# Nanobody mutations against Pseudomonas valyl-tRNA synthetase

Target sequence, from Pseudomonas valyl-tRNA synthetase: MRNVKITLIALALASGTTVAQGKALREGDRYMCSWGAGTAARAQELKLAGVSLYAARQKIQRYKFDKSWMRMMAMGITEQTYDSPSRLKPTAVRASFYEECVRYKLARK

Starting nanobody (numbered sequentially, not by an antibody scheme): QVQLQESGGGLVQPGGSLRLSCAASGSISRFNSLGWYRQPPGKQREWVATISDLGDTNYADSVKGRFAISRDNAKNTVYLQMNDLKPEDTAVYYCNAKGWFSSSWGQGTQVTVSS

Predicted structure:
Amino acid sequence: MRNVKITLIALALASGTTVAQGKALREGDRYMCSWGAGTAARAQELKLAGVSLYAARQKIQRYKFDKSWMRMMAMGITEQTYDSPSRLKPTAVRASFYEECVRYKLARK
Amino acid sequence: QVQLQESGGGLVQPGGSLRLSCAASGSISRFNSLGWYRQPPGKQREWVATISDLGDTNYADSVKGRFAISRDNAKNTVYLQMNDLKPEDTAVYYCNAKGWFSSSWGQGTQVTVSS
Repeated sequence: MRNVKITLIALALASGTTVAQGKALREGDRYMCSWGAGTAARAQELKLAGVSLYAARQKIQRYKFDKSWMRMMAMGITEQTYDSPSRLKPTAVRASFYEECVRYKLARK
Repeated sequence: QVQLQESGGGLVQPGGSLRLSCAASGSISRFNSLGWYRQPPGKQREWVATISDLGDTNYADSVKGRFAISRDNAKNTVYLQMNDLKPEDTAVYYCNAKGWFSSSWGQGTQVTVSS
């Protein structure tokens, strides 16, 4: 039950940034960060409501994923959410994810 | 990139206590999980304790009631208080900090419980 899936999130993010980038956050990166933040908030809602990890994965897997990396990212986010003992409100989790995502993307220039 | 450095390990008698510290080179408040892991001689690394950003804690059954994890965000430090130490607690202890897009590990500190 160890959470070693955090690597999958990093791998999924790396695949989206193959081109040498300019100075500002790309629109695609902003979209991914916003989408990921929403996924993290939803996973936290399920956790706080007492939904098992197994059931939460099933519910989130039924989302419409336009690209394969989105499914992988969503599963990684869900597993990390449940591995953390955090009881933050979903809105706080959303903000935390978005801020860290933006920081991560900008650090890569 | 946050760097982690463990300290406080050493040789202790059974029934004794040790307090491990994990100093971070930057803010720990942005991580959603801070934890301690250990690797006993000849065994795989195993989870020991986790503390959330709100201070919620979880422990492995083998250490529950004897170990206490805590954090001091102002000092960017995570602690593991280990009481009633047993020979089976002998291991290299590692600090870990997990964010959404990063995972950092310390280099480890040796704890040896021996008469």

All structures and effects described here are computed, and none is confirmed by experiment.

## CDR3 and the target helices

The first mutant, F101W+S103Y in the binder's CDR3, comes out behind the starting design in the prediction. Binder Phe101 originally rests against target Phe97, Glu100, Cys101 and Tyr104, while binder Ser103 has no stable contact. The mutant cannot be placed reliably, so neither larger side chain can be singled out.

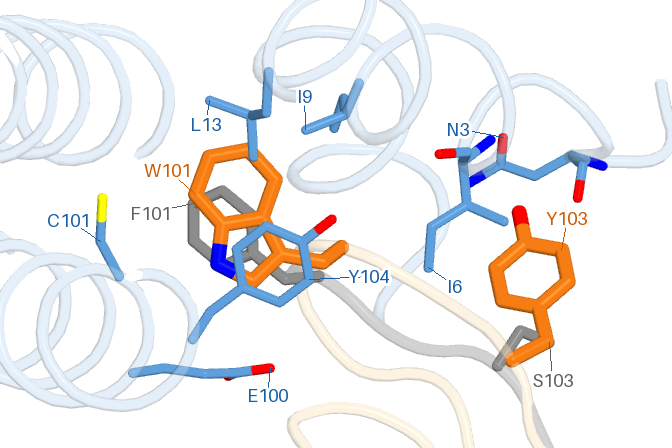
F101W+S103Y overlaid on the earlier pose near target Glu100, Cys101 and Tyr104, with old side chains gray, new ones orange and target residues blue. Each close-up shows one of several predicted models, with close polar atoms joined by dashes; the text counts only contacts that most of the models share.

With W100K+F101M, predicted affinity falls sharply. Binder Trp100 normally lies among target Ala40, Ile77, Gln80, Thr81, Val93, Phe97 and Glu100. No dependable pose emerges, perhaps because flexible chains, one of them charged, replace rigid rings on a largely nonpolar surface.

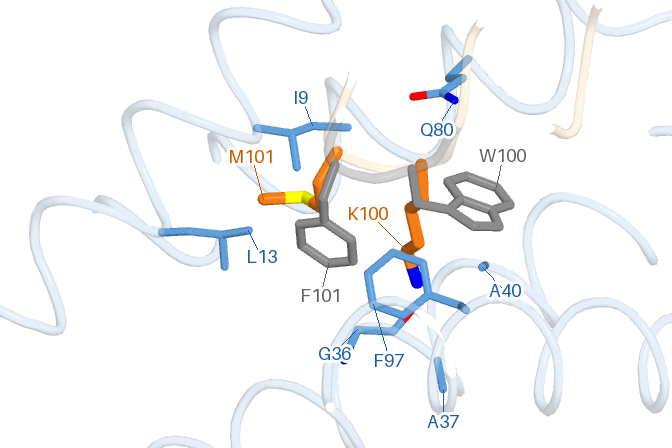
W100K+F101M overlaid on the earlier pose, with target Ala40, Gln80 and Phe97.

## The target loop around Pro85

S52Y, in CDR2, is predicted to be neutral, and the starting design is kept. Binder Ser52 touches target Pro85 and Ser86, whereas tyrosine touches Ser84 and Pro85 in a shifted pose. Binder Trp100 gains a hydrogen bond to target Ser96, but binder Asn32 and Asp53 lose theirs to the loop, so the changes may cancel.

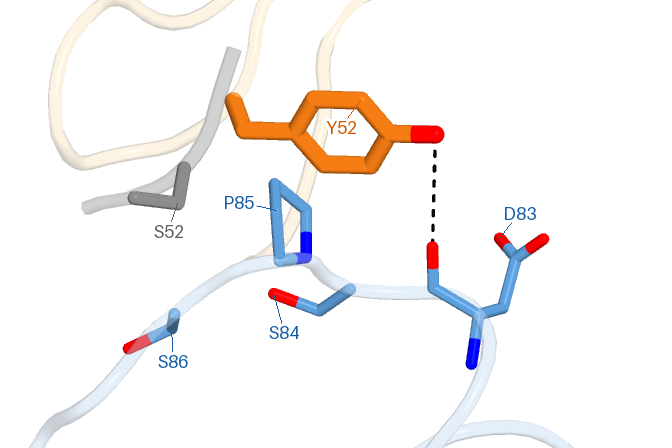
S52Y beside target Asp83, Ser84, Pro85 and Ser86.

N32I+N58K brings a large predicted gain and becomes the best design so far. In CDR1, Ile32 trades asparagine's hydrogen bond to target Gln80 for packing and keeps a backbone bond to target Ser84. In CDR2, where Asn58 only grazes target Pro85, the longer lysine lies against it and donates a hydrogen bond to the target's Asp83 backbone. The pose also shifts, moving binder Trp100's backbone bond from target Glu100 to Gln80. The credit cannot be divided between the mutations.

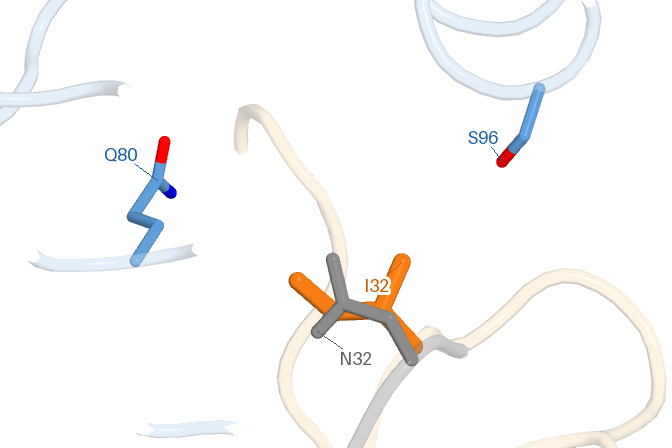
N32I with target Gln80 and Ser96.

Adding L54D in CDR2 raises predicted affinity greatly, and it too is carried forward. Binder Leu54 touches only target Leu88. Aspartate keeps that contact, adds Ser86 and accepts a hydrogen bond from the target's Arg87 backbone, although binder Ile32 loses its bond to Ser84. A loop that exposes backbone NH groups plausibly suits a carboxylate better than a hydrocarbon.

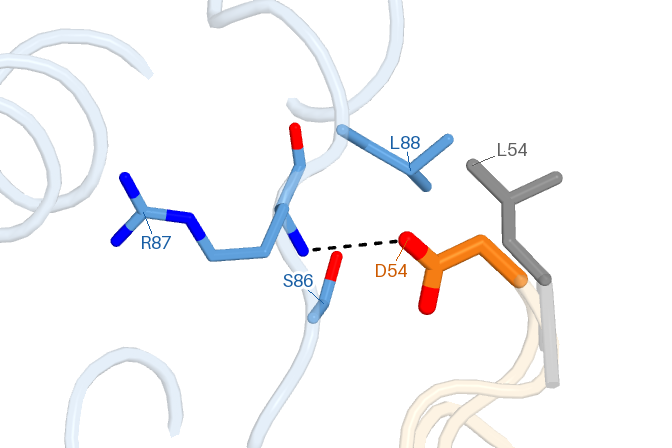
L54D against target Ser86, Arg87 and Leu88.

## Target Glu100 and its surroundings

R30W, in CDR1, is predicted to be deleterious. Binder Arg30 forms a salt bridge with target Glu100 while lying against the like-charged Arg103. Tryptophan only skims these residues and Glu99, suggesting that its bulk finds no useful seat on this charged surface. New backbone bonds from CDR3 to Glu100 do not compensate.

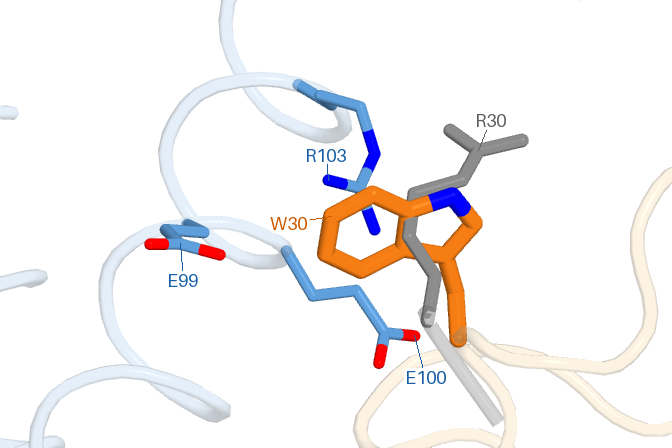
R30W near target Glu99, Glu100 and Arg103.

The modelled interface deteriorates with G99Q. Binder Gly99, in CDR3, makes a backbone hydrogen bond to target Gln80. Glutamine loses it and leans on target Glu100, whose salt bridge with binder Arg30 disappears. The loop may need glycine's small size or backbone freedom here.

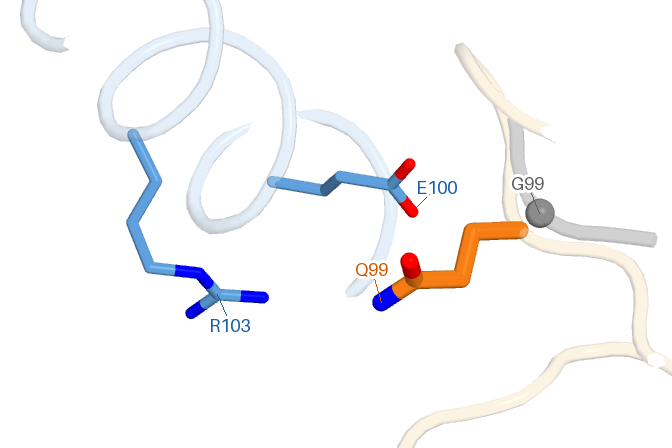
G99Q with target Glu100 and Arg103.

F101K causes a steep predicted loss. The binder gives up the ring that covers target Phe97, Cys101 and Tyr104, and the resulting pose is too uncertain to interpret. A charged amine is probably a poor match for this mostly hydrophobic patch, even with target Glu100 nearby.

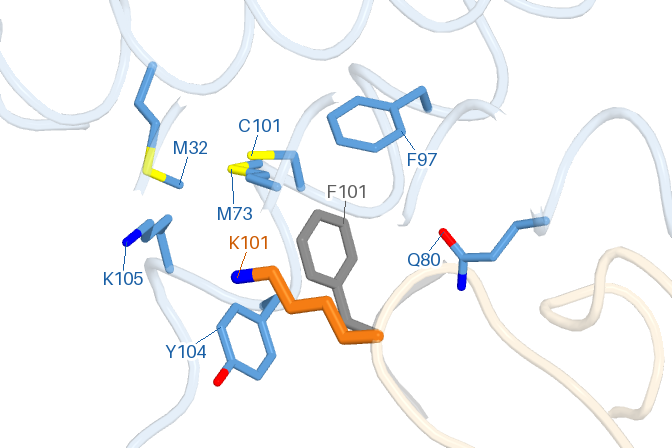
F101K overlaid on the earlier pose, with target Phe97, Cys101 and Tyr104.

R30D+D54E leaves predicted affinity about level and is not adopted. Binder Asp30 hardly reaches target Glu100, so both the salt bridge and the closeness to like-charged Arg103 are gone. Binder Glu54 still engages the target loop, hydrogen bonding to Ser86 and the Arg87 and Leu88 backbone. A longer acid appears tolerable, though the paired mutations could mask each other.

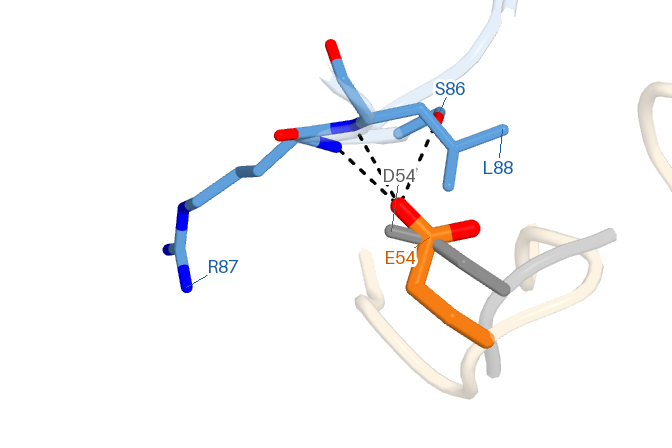
D54E beside target Ser86, Arg87 and Leu88.

F101V comes out behind the best design so far in the prediction. Valine still touches target Glu100 and Tyr104 and adds a backbone bond to Glu100, but it no longer reaches Phe97 or Cys101. Nonpolar character alone seems insufficient without the reach of phenylalanine.

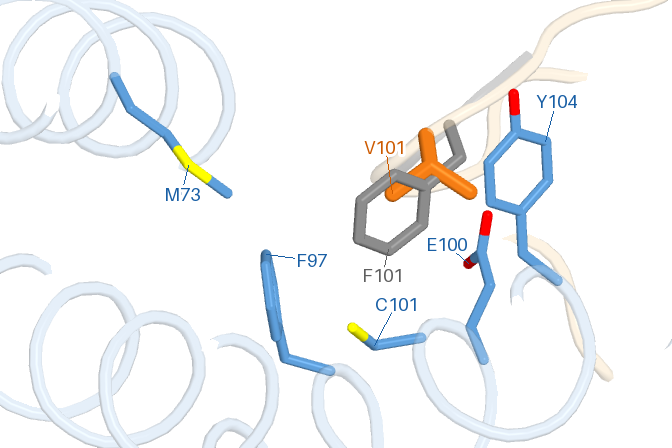
F101V facing target Phe97, Glu100, Cys101 and Tyr104.

For R30S the prediction is essentially unchanged, and arginine stays. Serine scarcely meets target Glu100, while binder Trp100 and Phe101 gain backbone bonds to that residue. The salt bridge thus looks dispensable, perhaps because repulsion from target Arg103 offsets it. Its loss alone is therefore unlikely to explain the tryptophan result at this position.

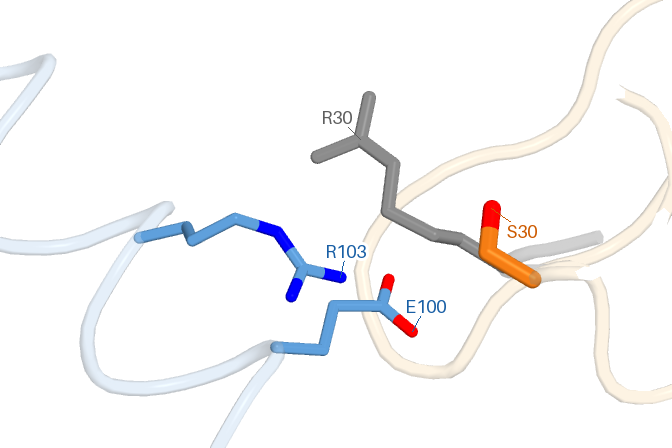
R30S near target Glu100 and Arg103.

Predicted affinity falls with I32P+S103E. By now binder Ile32 only brushes target Gln80, Ser84 and Ser96, and proline is similarly peripheral. Binder position 103 has no lasting contact before or after. Binder Trp100 loses its backbone bond to target Gln80, possibly because proline reshapes neighboring CDR1, but neither mutation is tested alone.

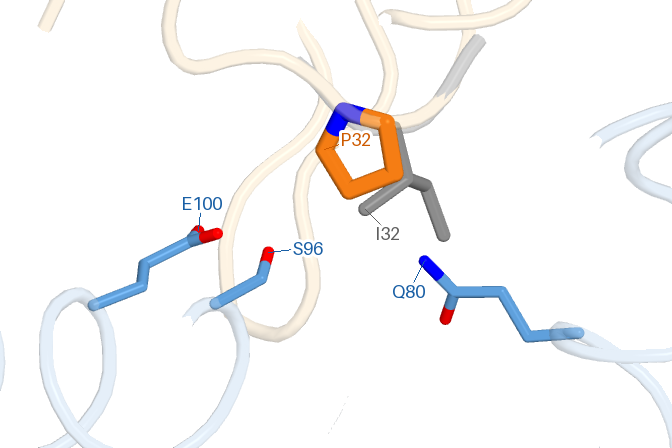
I32P with target Gln80, Ser96 and Glu100.

S52N+F101Q is predicted to be strongly deleterious. It alters both the binder serine beside target Pro85 and Ser86 and the ring beside target Phe97 and Tyr104, and no trustworthy pose results. Losing the ring fits the other substitutions at 101, although Asn52 may contribute.

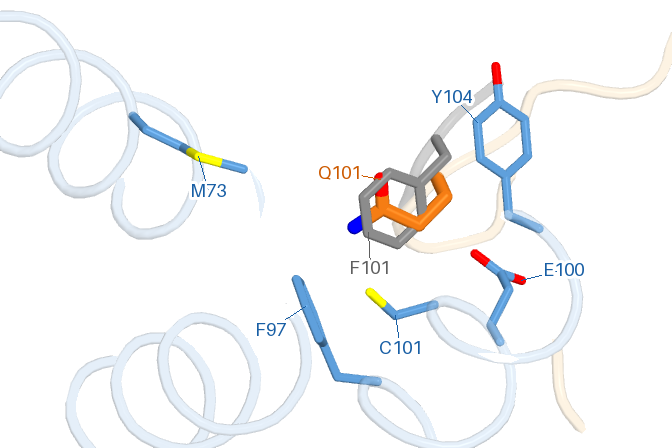
F101Q with target Met73, Phe97, Cys101 and Tyr104.

## From target Gln80 to Leu88

T50H+K98S gives a predicted loss. In CDR2, histidine keeps Thr50's contact with target Pro85 and adds packing and a hydrogen bond to the backbone of target Asp83. In CDR3, serine gives up Lys98's faint contact with Asp83, and elsewhere binder Arg30 loses its salt bridge. These contacts do not clearly explain the decline.

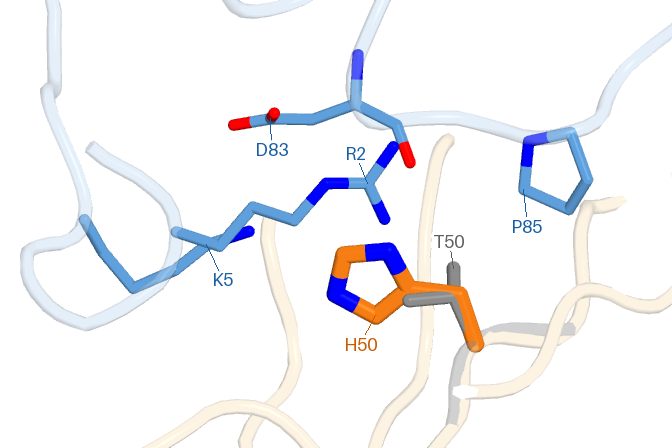
T50H, with the old binder overlaid on the new pose, near target Asp83 and Pro85.

W100Y also comes out behind in the prediction. Tyrosine retains contact with target Ala40, Gln80 and Phe97 but lacks tryptophan's contact with Val93 and its hydrogen bond to Ser96. Binder Gly99 loses its bond to Gln80 as well. The broader indole, with its NH donor, appears to fill this site better.

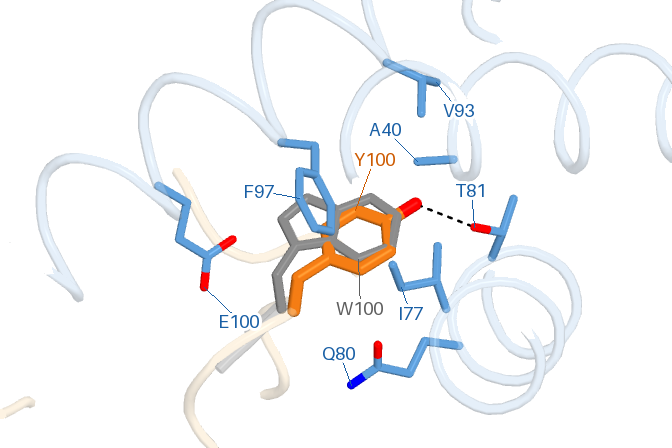
W100Y among target Ala40, Gln80, Val93, Phe97 and Glu100.

With D56V in CDR2, the modelled interface improves, making this the best design so far. Valine stays against target Pro85 but gives up aspartate's hydrogen bond to the Arg87 backbone. Meanwhile binder Asp54 gains bonds to target Ser86 and the Leu88 backbone. A nonpolar side chain likely suits the proline ring, and removing a neighboring negative charge may let Asp54 settle against the loop.

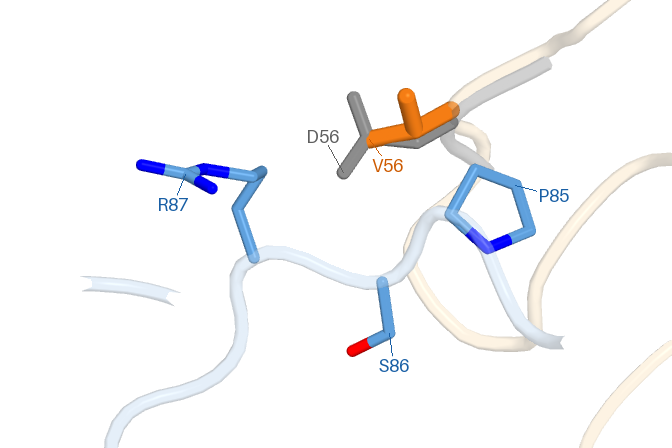
D56V beside target Pro85, Ser86 and Arg87.

D54N lowers predicted affinity. Asparagine keeps only the contact with target Leu88, losing the hydrogen bonds to Ser86 and the loop backbone, and a new bond from binder Asp53 to Ser86 does not make up for them. Since the two side chains are nearly the same size, the carboxylate itself seems to matter.

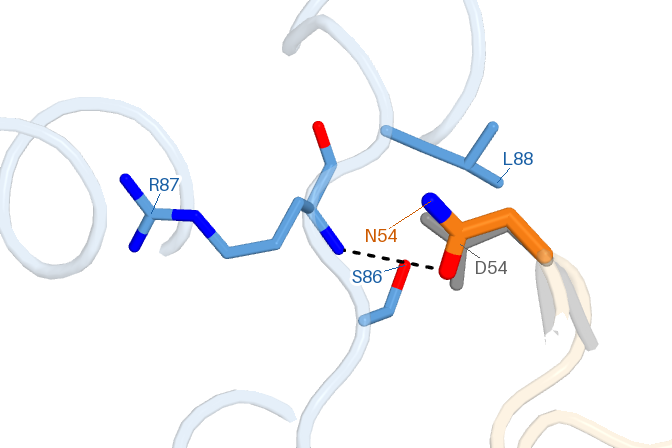
D54N with target Ser86, Arg87 and Leu88.

F101P comes out far behind in the prediction. Of phenylalanine's target partners, proline keeps only Tyr104, and adjacent binder Trp100 loses its contact with target Val93 and its backbone bond to Gln80. Proline probably both leaves the patch uncovered and distorts CDR3.

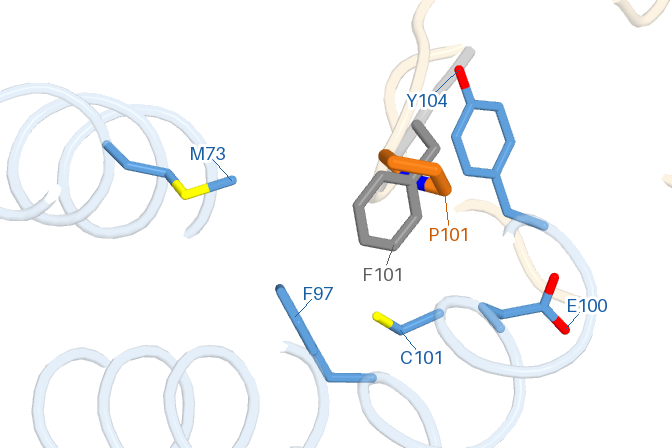
F101P facing target Phe97, Glu100, Cys101 and Tyr104.

## The interface as a whole

The best design overall carries N32I+L54D+D56V+N58K. It is far ahead of the start in the prediction, and its interface is modelled with confidence.

Final sequence: QVQLQESGGGLVQPGGSLRLSCAASGSISRFISLGWYRQPPGKQREWVATISDDGVTKYADSVKGRFAISRDNAKNTVYLQMNDLKPEDTAVYYCNAKGWFSSSWGQGTQVTVSS

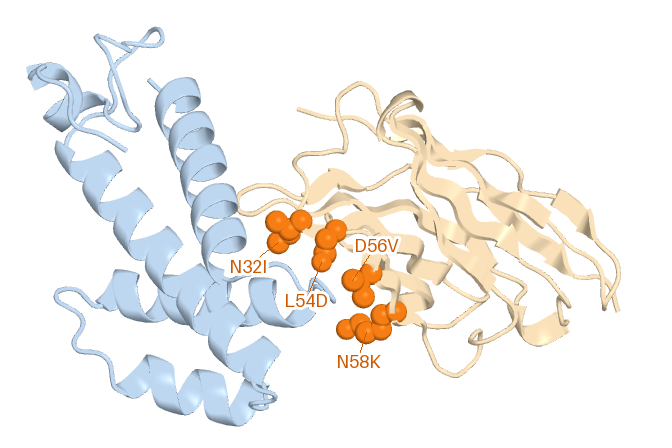
The final complex, with the target pale blue, the binder pale orange and side chains that differ from the start as orange spheres.

On the target's helices, the predictions favor large aromatic side chains in CDR3. Binder Trp100 covers target Ala40, Gln80, Val93 and Phe97 and hydrogen bonds to Ser96, while binder Phe101 spans target Phe97, Glu100, Cys101 and Tyr104. Glycine is preferred just before them, at 99.

On the target loop, they favor a carboxylate at binder position 54 to accept hydrogen bonds from Ser86 and the Arg87 and Leu88 backbone. Around target Pro85 they favor nonpolar valine over aspartate at binder position 56, along with Lys58, whose benefit is seen only together with Ile32. Binder positions 30 and 52 are more permissive, accepting serine and tyrosine respectively.

The predictions argue against smaller, charged or backbone-constraining replacements for Phe101, a smaller ring at 100, glutamine at 99, tryptophan at 30, and leucine or asparagine in place of the acid at 54.